An antibody Fv against a winged helix-turn-helix protein

How does an antibody hold a surface that mixes greasy, polar and charged groups? Covering hydrocarbon is generally favorable, but every polar group it buries gives up water and needs a new partner. That is the problem posed by a patch of helices and loops on a winged helix-turn-helix domain-containing protein from Microbacterium. Every structure and effect described here comes from computer prediction, and none has been confirmed by experiment.

The target sequence is: MPVYAVPSLSPEVERAINVLGANAARLAVLGFIARHPGSLVSEIAEGTGLAVGTVKIHVSALTALEVLDPDPAVSVPYADRRGRHTRYTARVDALTAHYRDLGKLLGLTK

The starting Fv is: VH: QVQLVQSGAEVKKPGASVKVSCKASGYTFTVYLSQWVRQAPGQGLEWMGEINPFDGETEYTENFKDRVTMTRDTSTSTVYMELSSLRSEDTAVYYCARLYFSDSDPVYFDVWGQGTLVTVSS VL: DIQMTQSPSSLSASVGDRVTITCGASENIKNALNWYQQKPGKAPKLLIYGADNLEDGVPSRFSGSGSGTDFTLTISSLQPEDFATYYCQNYLGTDYTFGQGTKVEIK

A model of the two together, with the target as the first chain:
Amino acid sequence: MPVYAVPSLSPEVERAINVLGANAARLAVLGFIARHPGSLVSEIAEGTGLAVGTVKIHVSALTALEVLDPDPAVSVPYADRRGRHTRYTARVDALTAHYRDLGKLLGLTK
Amino acid sequence: QVQLVQSGAEVKKPGASVKVSCKASGYTFTVYLSQWVRQAPGQGLEWMGEINPFDGETEYTENFKDRVTMTRDTSTSTVYMELSSLRSEDTAVYYCARLYFSDSDPVYFDVWGQGTLVTVSS
Amino acid sequence: DIQMTQSPSSLSASVGDRVTITCGASENIKNALNWYQQKPGKAPKLLIYGADNLEDGVPSRFSGSGSGTDFTLTISSLQPEDFATYYCQNYLGTDYTFGQGTKVEIK
């Protein structure tokens, strides 16, 4: 088992890494949605070349990280969605904030 | 110490329903999709469907869509599979599993429950 | 729906033998294939994901190969603990279909 230092980063930076930097498939999913607002899981999978299950996991994670707006909203019980498939739109304000937090760490803030 | 613990064995009559529970521990319940797979005696594995515990979204195979209902309770980290209108050919071990994901594309069932035997007999 | 067909359904082999199991997909699934091992009375255990990636803790005598529609699981030198049933599984689409299984028995 390797032993190495684990850096102590701020919660803001760690959240930004989870959104933007921790997983290539997640970033690919997010990038597709940012360019194609209101995308279905099937459209994201086709556009990224990722497996449907991969896309499902990452849209769920990105929604939990509050960088996607699902339609219908998570607060709508699944039974009340009447079979509608969820469409995802990226929250530009949240993405901008995460990008800025990484920029602050690197000394790139404006 | 990721673990899925299922409810105990059930004996049912034809026409009844069964509801099997699967309690998750050792991981963030809402991050990973939950799977259900059954195996009749001496037979292979049959995927039945999945539920996303984050929002409750489900996917069922054609063979089961008219008889299966999957639900979850996020407060207890538990998923449920209910199969109605039971017949003798529904006698099987029912497994829950977690859909795990890699850093890239592959997904797979990395952790399985211990299985729940459901016996349907008159 | 993508169907998975394994061959053979069963085989008998001796300790030390090289064992090859094949799995065919009804349509192109790229490399979206997993292999599981199941022993009697136990839940399945992942061996290989994404056609050729060995899961942590799985012995190096197991290997996977193939892409598209034709996939192979190989055990280079069969050990006593390898007598089990092996399943392939597709994960490309919405359904996670399994092959029918290959039972590996002691000769």

Numbering runs sequentially along each chain. Each variant is built on the running best and compared with it, and its swaps are dropped unless we carry them forward.

We begin in CDR-H3 with heavy-chain F101->L and D105->V. The phenylalanine rests on target I57 and H58, while the aspartate lies against target L50 and hydrogen-bonds to T54 and the A51 backbone. The modelled interface deteriorates sharply. No reliable binding arrangement emerges. Valine has no side-chain hydrogen bonds to offer, a plausible cause, though either swap could be responsible.

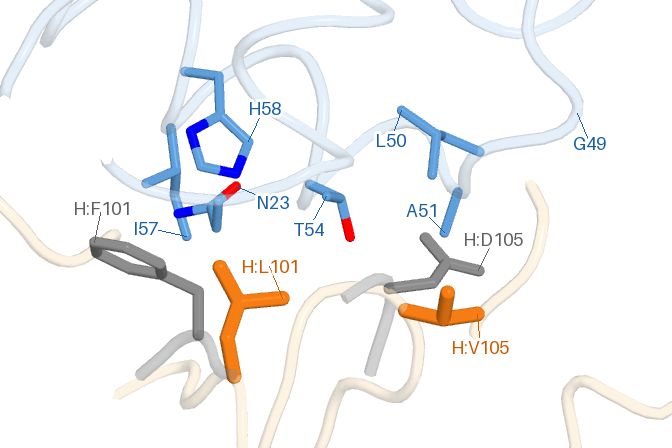
Heavy-chain F101->L and D105->V near target L50, A51, T54, I57 and H58, with old side chains gray, new ones orange and target residues blue. The close-ups each come from a single predicted structure, whose polar contacts are dashed; only those that persist from model to model count as bonds in the text.

In CDR-H2, heavy-chain D55->Q replaces an aspartate that forms a salt bridge with target R81. Predicted affinity falls. The glutamine only grazes target V74, R81 and Y88. Although heavy-chain L33 picks up target I57, a neutral amide seems a poor substitute for a negative charge beside this arginine.

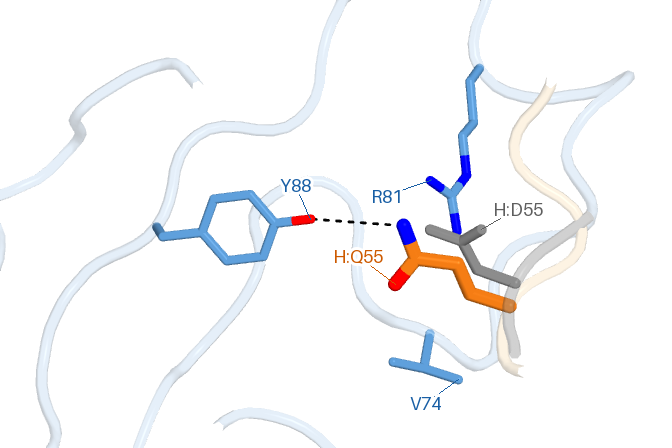
Heavy-chain D55->Q with target V74, R81 and Y88.

Nearby, heavy-chain E57->V changes a glutamate that leans on target Y78. Computed binding goes down steeply, and the complex can no longer be modelled with confidence. A short, branched side chain may lack the reach and polarity this spot calls for.

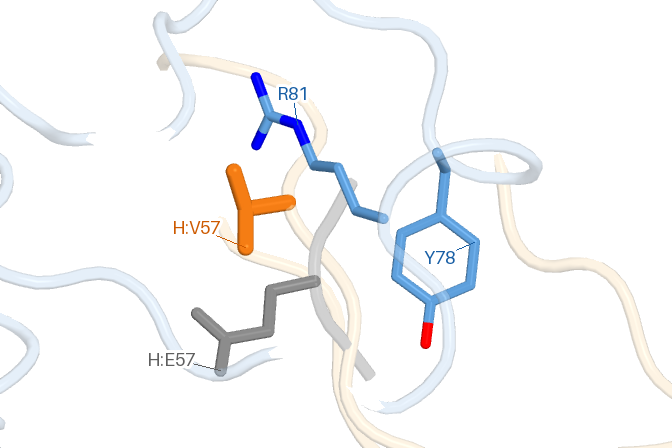
Heavy-chain E57->V with target Y78 and R81.

Next we pair heavy-chain S104->V with light-chain Y91->F. The serine brushes target A25 and T54, and the tyrosine sits against target A51. This variant is inferior by the score. The valine stays marginal and the phenylalanine keeps A51, so the contacts offer no explanation.

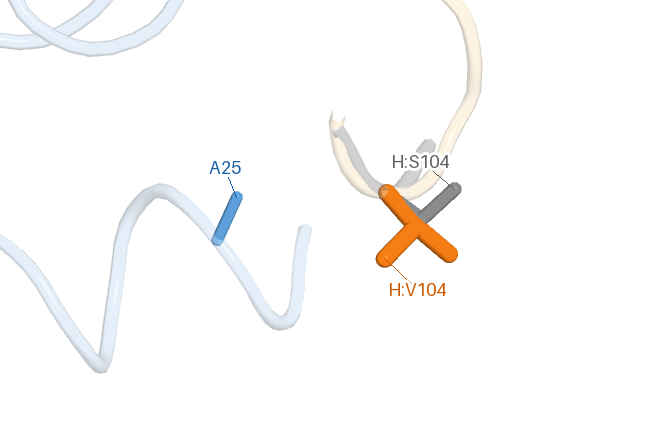
Heavy-chain S104->V with target A25.

Heavy-chain E57->Y and D105->I come together, altering the contact with target Y78 and the hydrogen bonds around target A51 and T54. The result is expected to be a weaker binder. The Fv shifts on the target, with the tyrosine meeting target V74 and hydrogen-bonding to R81 and T86, and the isoleucine scarcely reaching A51. Heavy-chain D55 loses its salt bridge, and heavy-chain F54 leaves target T63 and V74. The new contacts apparently do not repay those lost.

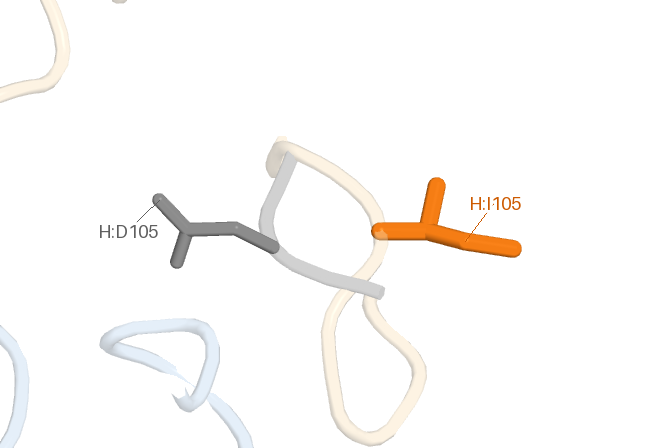
Heavy-chain D105->I, with the old binder laid onto the new pose and no target residue close enough to draw.

Now take heavy-chain S34->I and F101->V. The serine, in CDR-H1, has no lasting target contact, and the phenylalanine covers target I57 and H58. The modelled interface improves, and we carry both swaps forward as the running best. The valine settles against target T54 and I57, while the isoleucine still makes no steady contact. Heavy-chain E59 gains a salt bridge to target K56 and heavy-chain F54 reaches target S60, though heavy-chain L99 and S102 let go of target I57 and N23, respectively. A smaller side chain may seat the loop better, or the isoleucine may act from within the Fv.

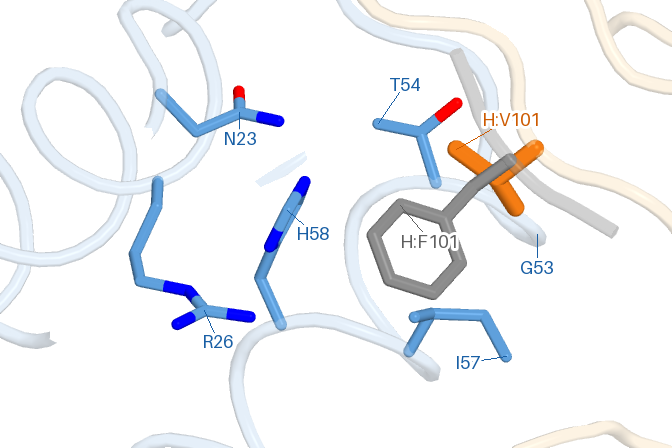
Heavy-chain F101->V with target T54, I57 and H58.

Heavy-chain E59->L replaces the glutamate that now pairs with target K56. Predicted affinity falls a long way. The leucine hardly meets the lysine, and light-chain L92 loses its backbone hydrogen bond to target V52. Putting hydrocarbon beside a positive charge is a likely cost.

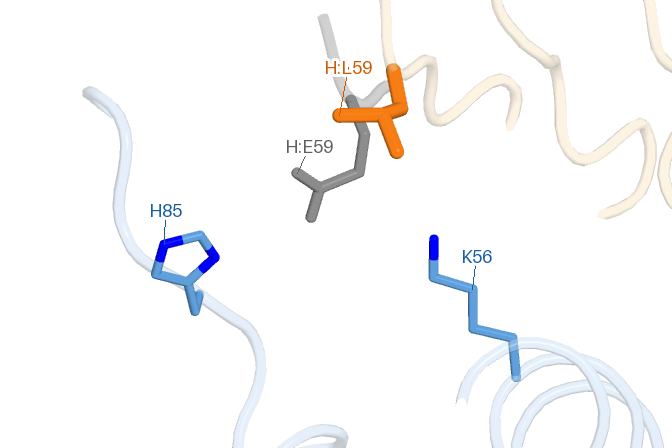
Heavy-chain E59->L with target K56 and H85.

Heavy-chain E50->Q and V101->S change another salt-bridge partner of target K56 and the valine against target T54 and I57. The variant is far inferior by the score. Both new side chains make only glancing contact, and the light-chain L92 bond again disappears, although heavy-chain V31 and L99 gain target A61 and I57. Lost charge and lost hydrophobic contact could each contribute.

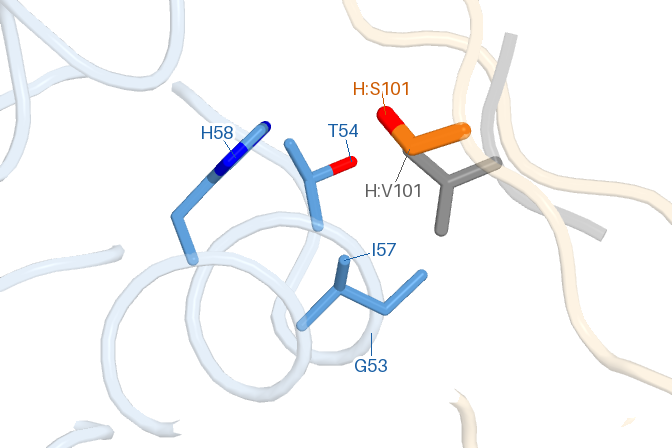
Heavy-chain V101->S with target G53, T54, I57 and H58.

With heavy-chain T58->W, we enlarge a residue that just brushes target Y78. Computed binding is essentially unchanged, and the running best stands. The tryptophan does lie against Y78, but the salt bridge from heavy-chain E59 to target K56 goes, so gain and loss may cancel.

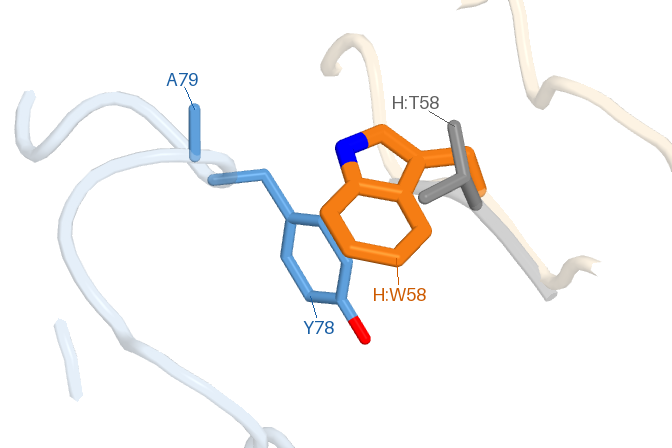
Heavy-chain T58->W with target Y78 and A79.

Heavy-chain L99->Y is combined with light-chain L92->I. The first leucine rests on target G53, and the second bonds, backbone to backbone, with target V52. Here the modelled interface deteriorates. The tyrosine keeps G53, adds target I57 and hydrogen-bonds to T54, but the isoleucine loses steady contact. Heavy-chain D105 gives up its backbone bond to T54, and light-chain Y91 leaves target A51. The tyrosine may gain its contacts at its neighbors' expense, or the light-chain swap may loosen its own loop.

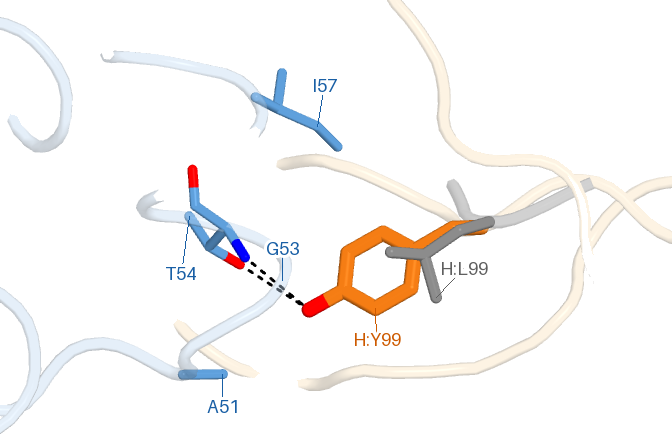
Heavy-chain L99->Y with target A51, G53, T54 and I57.

Consider heavy-chain E59->Q with V101->M, at the salt bridge to target K56 and the contact with target T54 and I57. We expect a much weaker binder from this pair. The prediction finds no dependable placement for the Fv. Removing the charge at 59 accompanies a large loss again, but the longer methionine could also be at fault.

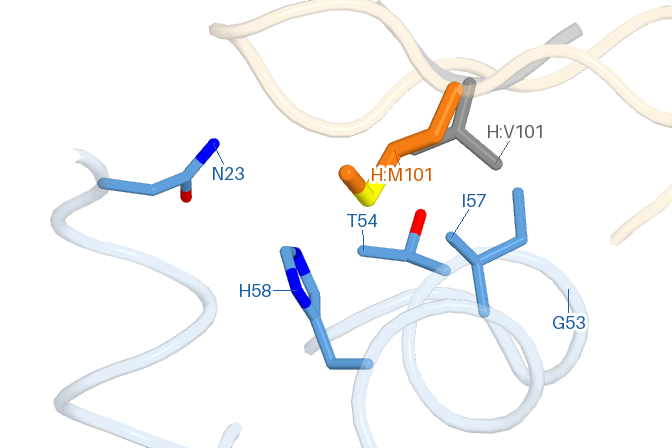
Heavy-chain V101->M with target G53, T54, I57 and H58.

In CDR-L3, light-chain G93->S adds a side chain where glycine skims target V52. Computed binding goes down. The serine skims V52 just as lightly, so contacts do not account for this. Perhaps the loop needs a backbone shape that glycine adopts more easily.

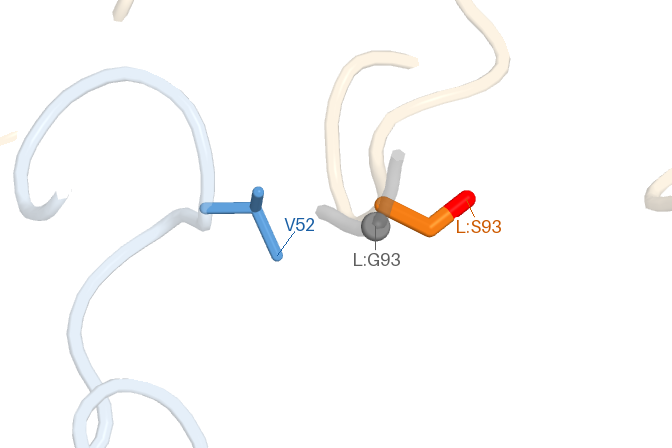
Light-chain G93->S with target V52.

Heavy-chain L99->K and light-chain L92->V revisit the leucines at target G53 and V52. Predicted affinity falls heavily, leaving no trustworthy model of the complex. A lysine introduced near target K56 could be repelled and costly to bury, though the light-chain swap is also a suspect.

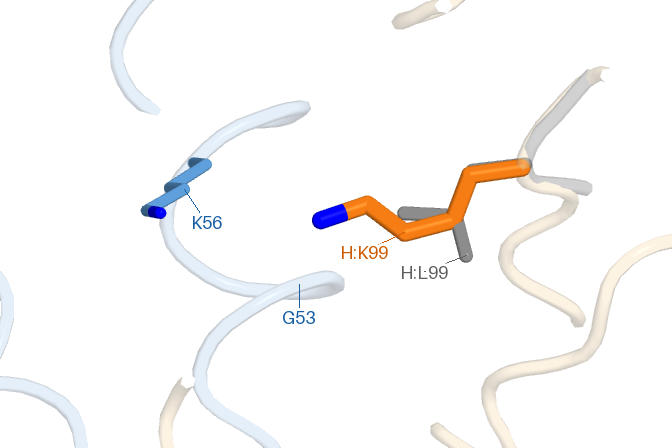
Heavy-chain L99->K near target G53 and K56, with the variant laid onto the earlier design's pose.

Heavy-chain G56->L fills out a position that lies at the fringe of target Y78. The score comes out about level, so we keep the glycine. The leucine takes up Y78 while heavy-chain E57 leaves it and hydrogen-bonds to target T86. Heavy-chain D55 gains contacts and heavy-chain F54 loses target S60, which looks like a reshuffle with no net benefit.

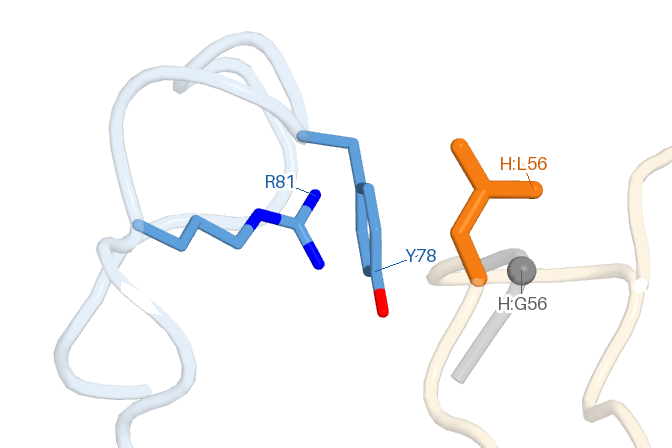
Heavy-chain G56->L with target Y78 and R81.

Heavy-chain E57->V returns, now on the current running best, where the glutamate still leans on target Y78. The modelled interface deteriorates severely, and once more the placement is uncertain. The same result on different backgrounds strengthens the inference that valine does not suit this position.

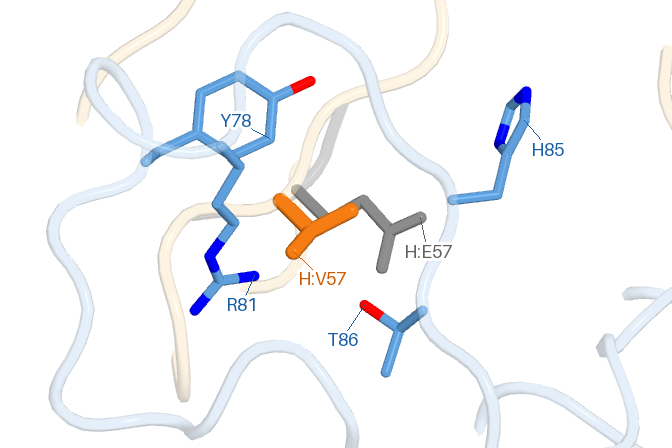
Heavy-chain E57->V with target Y78, R81, H85 and T86.

Then come heavy-chain F54->L and D105->N. The phenylalanine spans target S60, T63, A64 and V74, and the aspartate holds target L50, A51 and T54. Predicted affinity rises, and both swaps enter the running best. The leucine keeps all but A64, and the asparagine preserves the aspartate's contacts, hydrogen bonds included. Heavy-chain V31, Y32 and E57 gain target A61, I57 and H85, respectively. A neutral amide may be cheaper to bury than a carboxylate, but we cannot divide the credit. Notice that the heavy-chain E59 salt bridge and the light-chain L92 backbone bond both vanish, so their loss alone cannot explain the earlier declines.

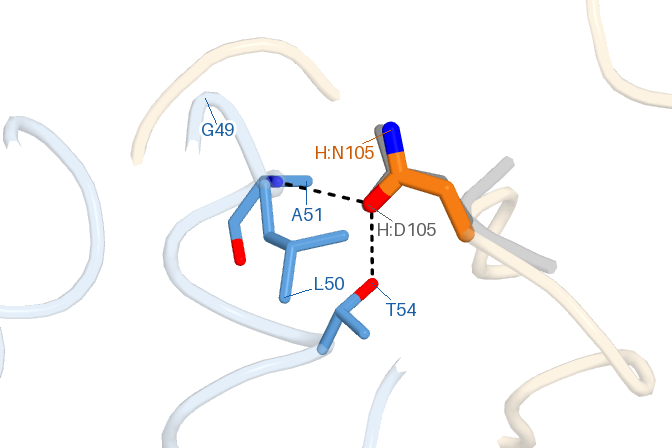
Heavy-chain D105->N with target G49, L50, A51 and T54.

Heavy-chain S102->D is paired with light-chain Y91->F. The serine grazes target N23, and the tyrosine rests on target A51. This design is expected to be a far weaker binder. Both positions keep their contacts, while light-chain T94 loses target V52 and heavy-chain E59 regains target K56, which hardly explains so large a drop. Both variants lacking the tyrosine's hydroxyl fare poorly, but each carries another swap.

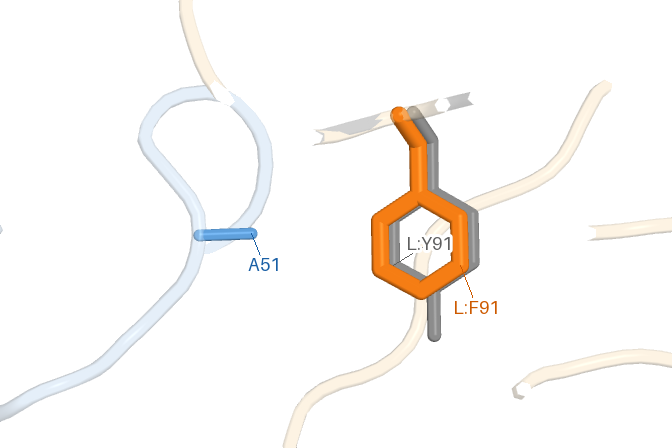
Light-chain Y91->F with target A51.

Heavy-chain N52->W replaces an asparagine that hydrogen-bonds to target S60. Computed binding goes up, and the swap is carried forward. The tryptophan still bonds to S60 and also lies against target V41, K56 and V59. Heavy-chain T30 adds a backbone bond to S60, while heavy-chain L54 and E57 release target S60 and H85. This swap stands alone, so it earns the credit, probably because the indole covers nonpolar surface while keeping a hydrogen-bond donor.

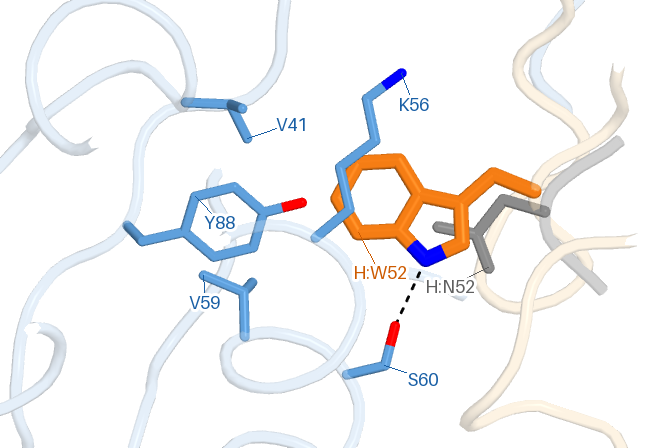
Heavy-chain N52->W with target V41, K56, V59, S60 and Y88.

That variant is the overall best, carrying heavy-chain S34->I, N52->W, F54->L, F101->V and D105->N with an unchanged light chain. Its interface is confidently modelled and far superior to the starting one by the score.

Its sequence is: VH: QVQLVQSGAEVKKPGASVKVSCKASGYTFTVYLIQWVRQAPGQGLEWMGEIWPLDGETEYTENFKDRVTMTRDTSTSTVYMELSSLRSEDTAVYYCARLYVSDSNPVYFDVWGQGTLVTVSS VL: DIQMTQSPSSLSASVGDRVTITCGASENIKNALNWYQQKPGKAPKLLIYGADNLEDGVPSRFSGSGSGTDFTLTISSLQPEDFATYYCQNYLGTDYTFGQGTKVEIK

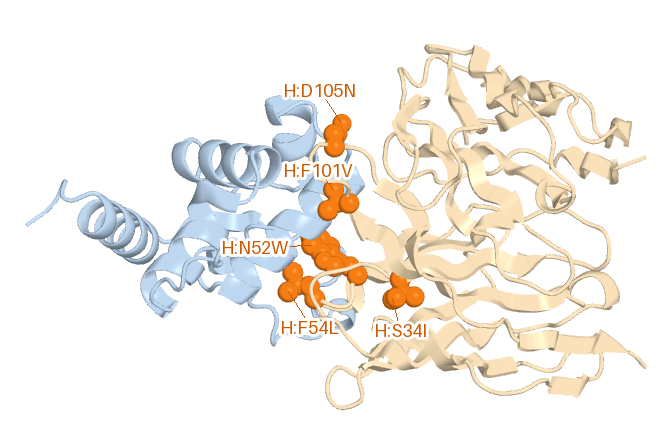
The whole final complex, with the target pale blue, the binder pale orange and side chains that differ from the start as orange spheres.

So what does this target want? The predictions favor acidic side chains facing its positive charges: heavy-chain E50 and E57 at target K56, and heavy-chain D55 at target R81. Heavy-chain E59 is also worth keeping, although its salt bridge comes and goes. They favor tryptophan at heavy-chain 52, which covers target V41 and V59 while bonding to S60, and a small hydrogen-bonding residue at heavy-chain 105 for target T54 and the A51 backbone. Around these, the best design uses modest aliphatic groups: heavy-chain L99 and V101 along target G53, T54 and I57, and heavy-chain L54 against target T63 and V74. Light-chain Y91 and T94 cover target A51 and V52.

The predictions argue against neutralizing the acids at heavy-chain 55 and 59, placing valine at heavy-chain 57, or adding serine at light-chain 93. More tentatively, since these swaps come only in pairs, they discourage glutamine at heavy-chain 50, hydrophobic residues at heavy-chain 105, new charges at heavy-chain 99 or 102, and changes to light-chain Y91 and L92. Extra bulk toward target Y78 from heavy-chain 56 or 58 brings no computed gain. Added contact appears most useful when it keeps the target's polar groups partnered.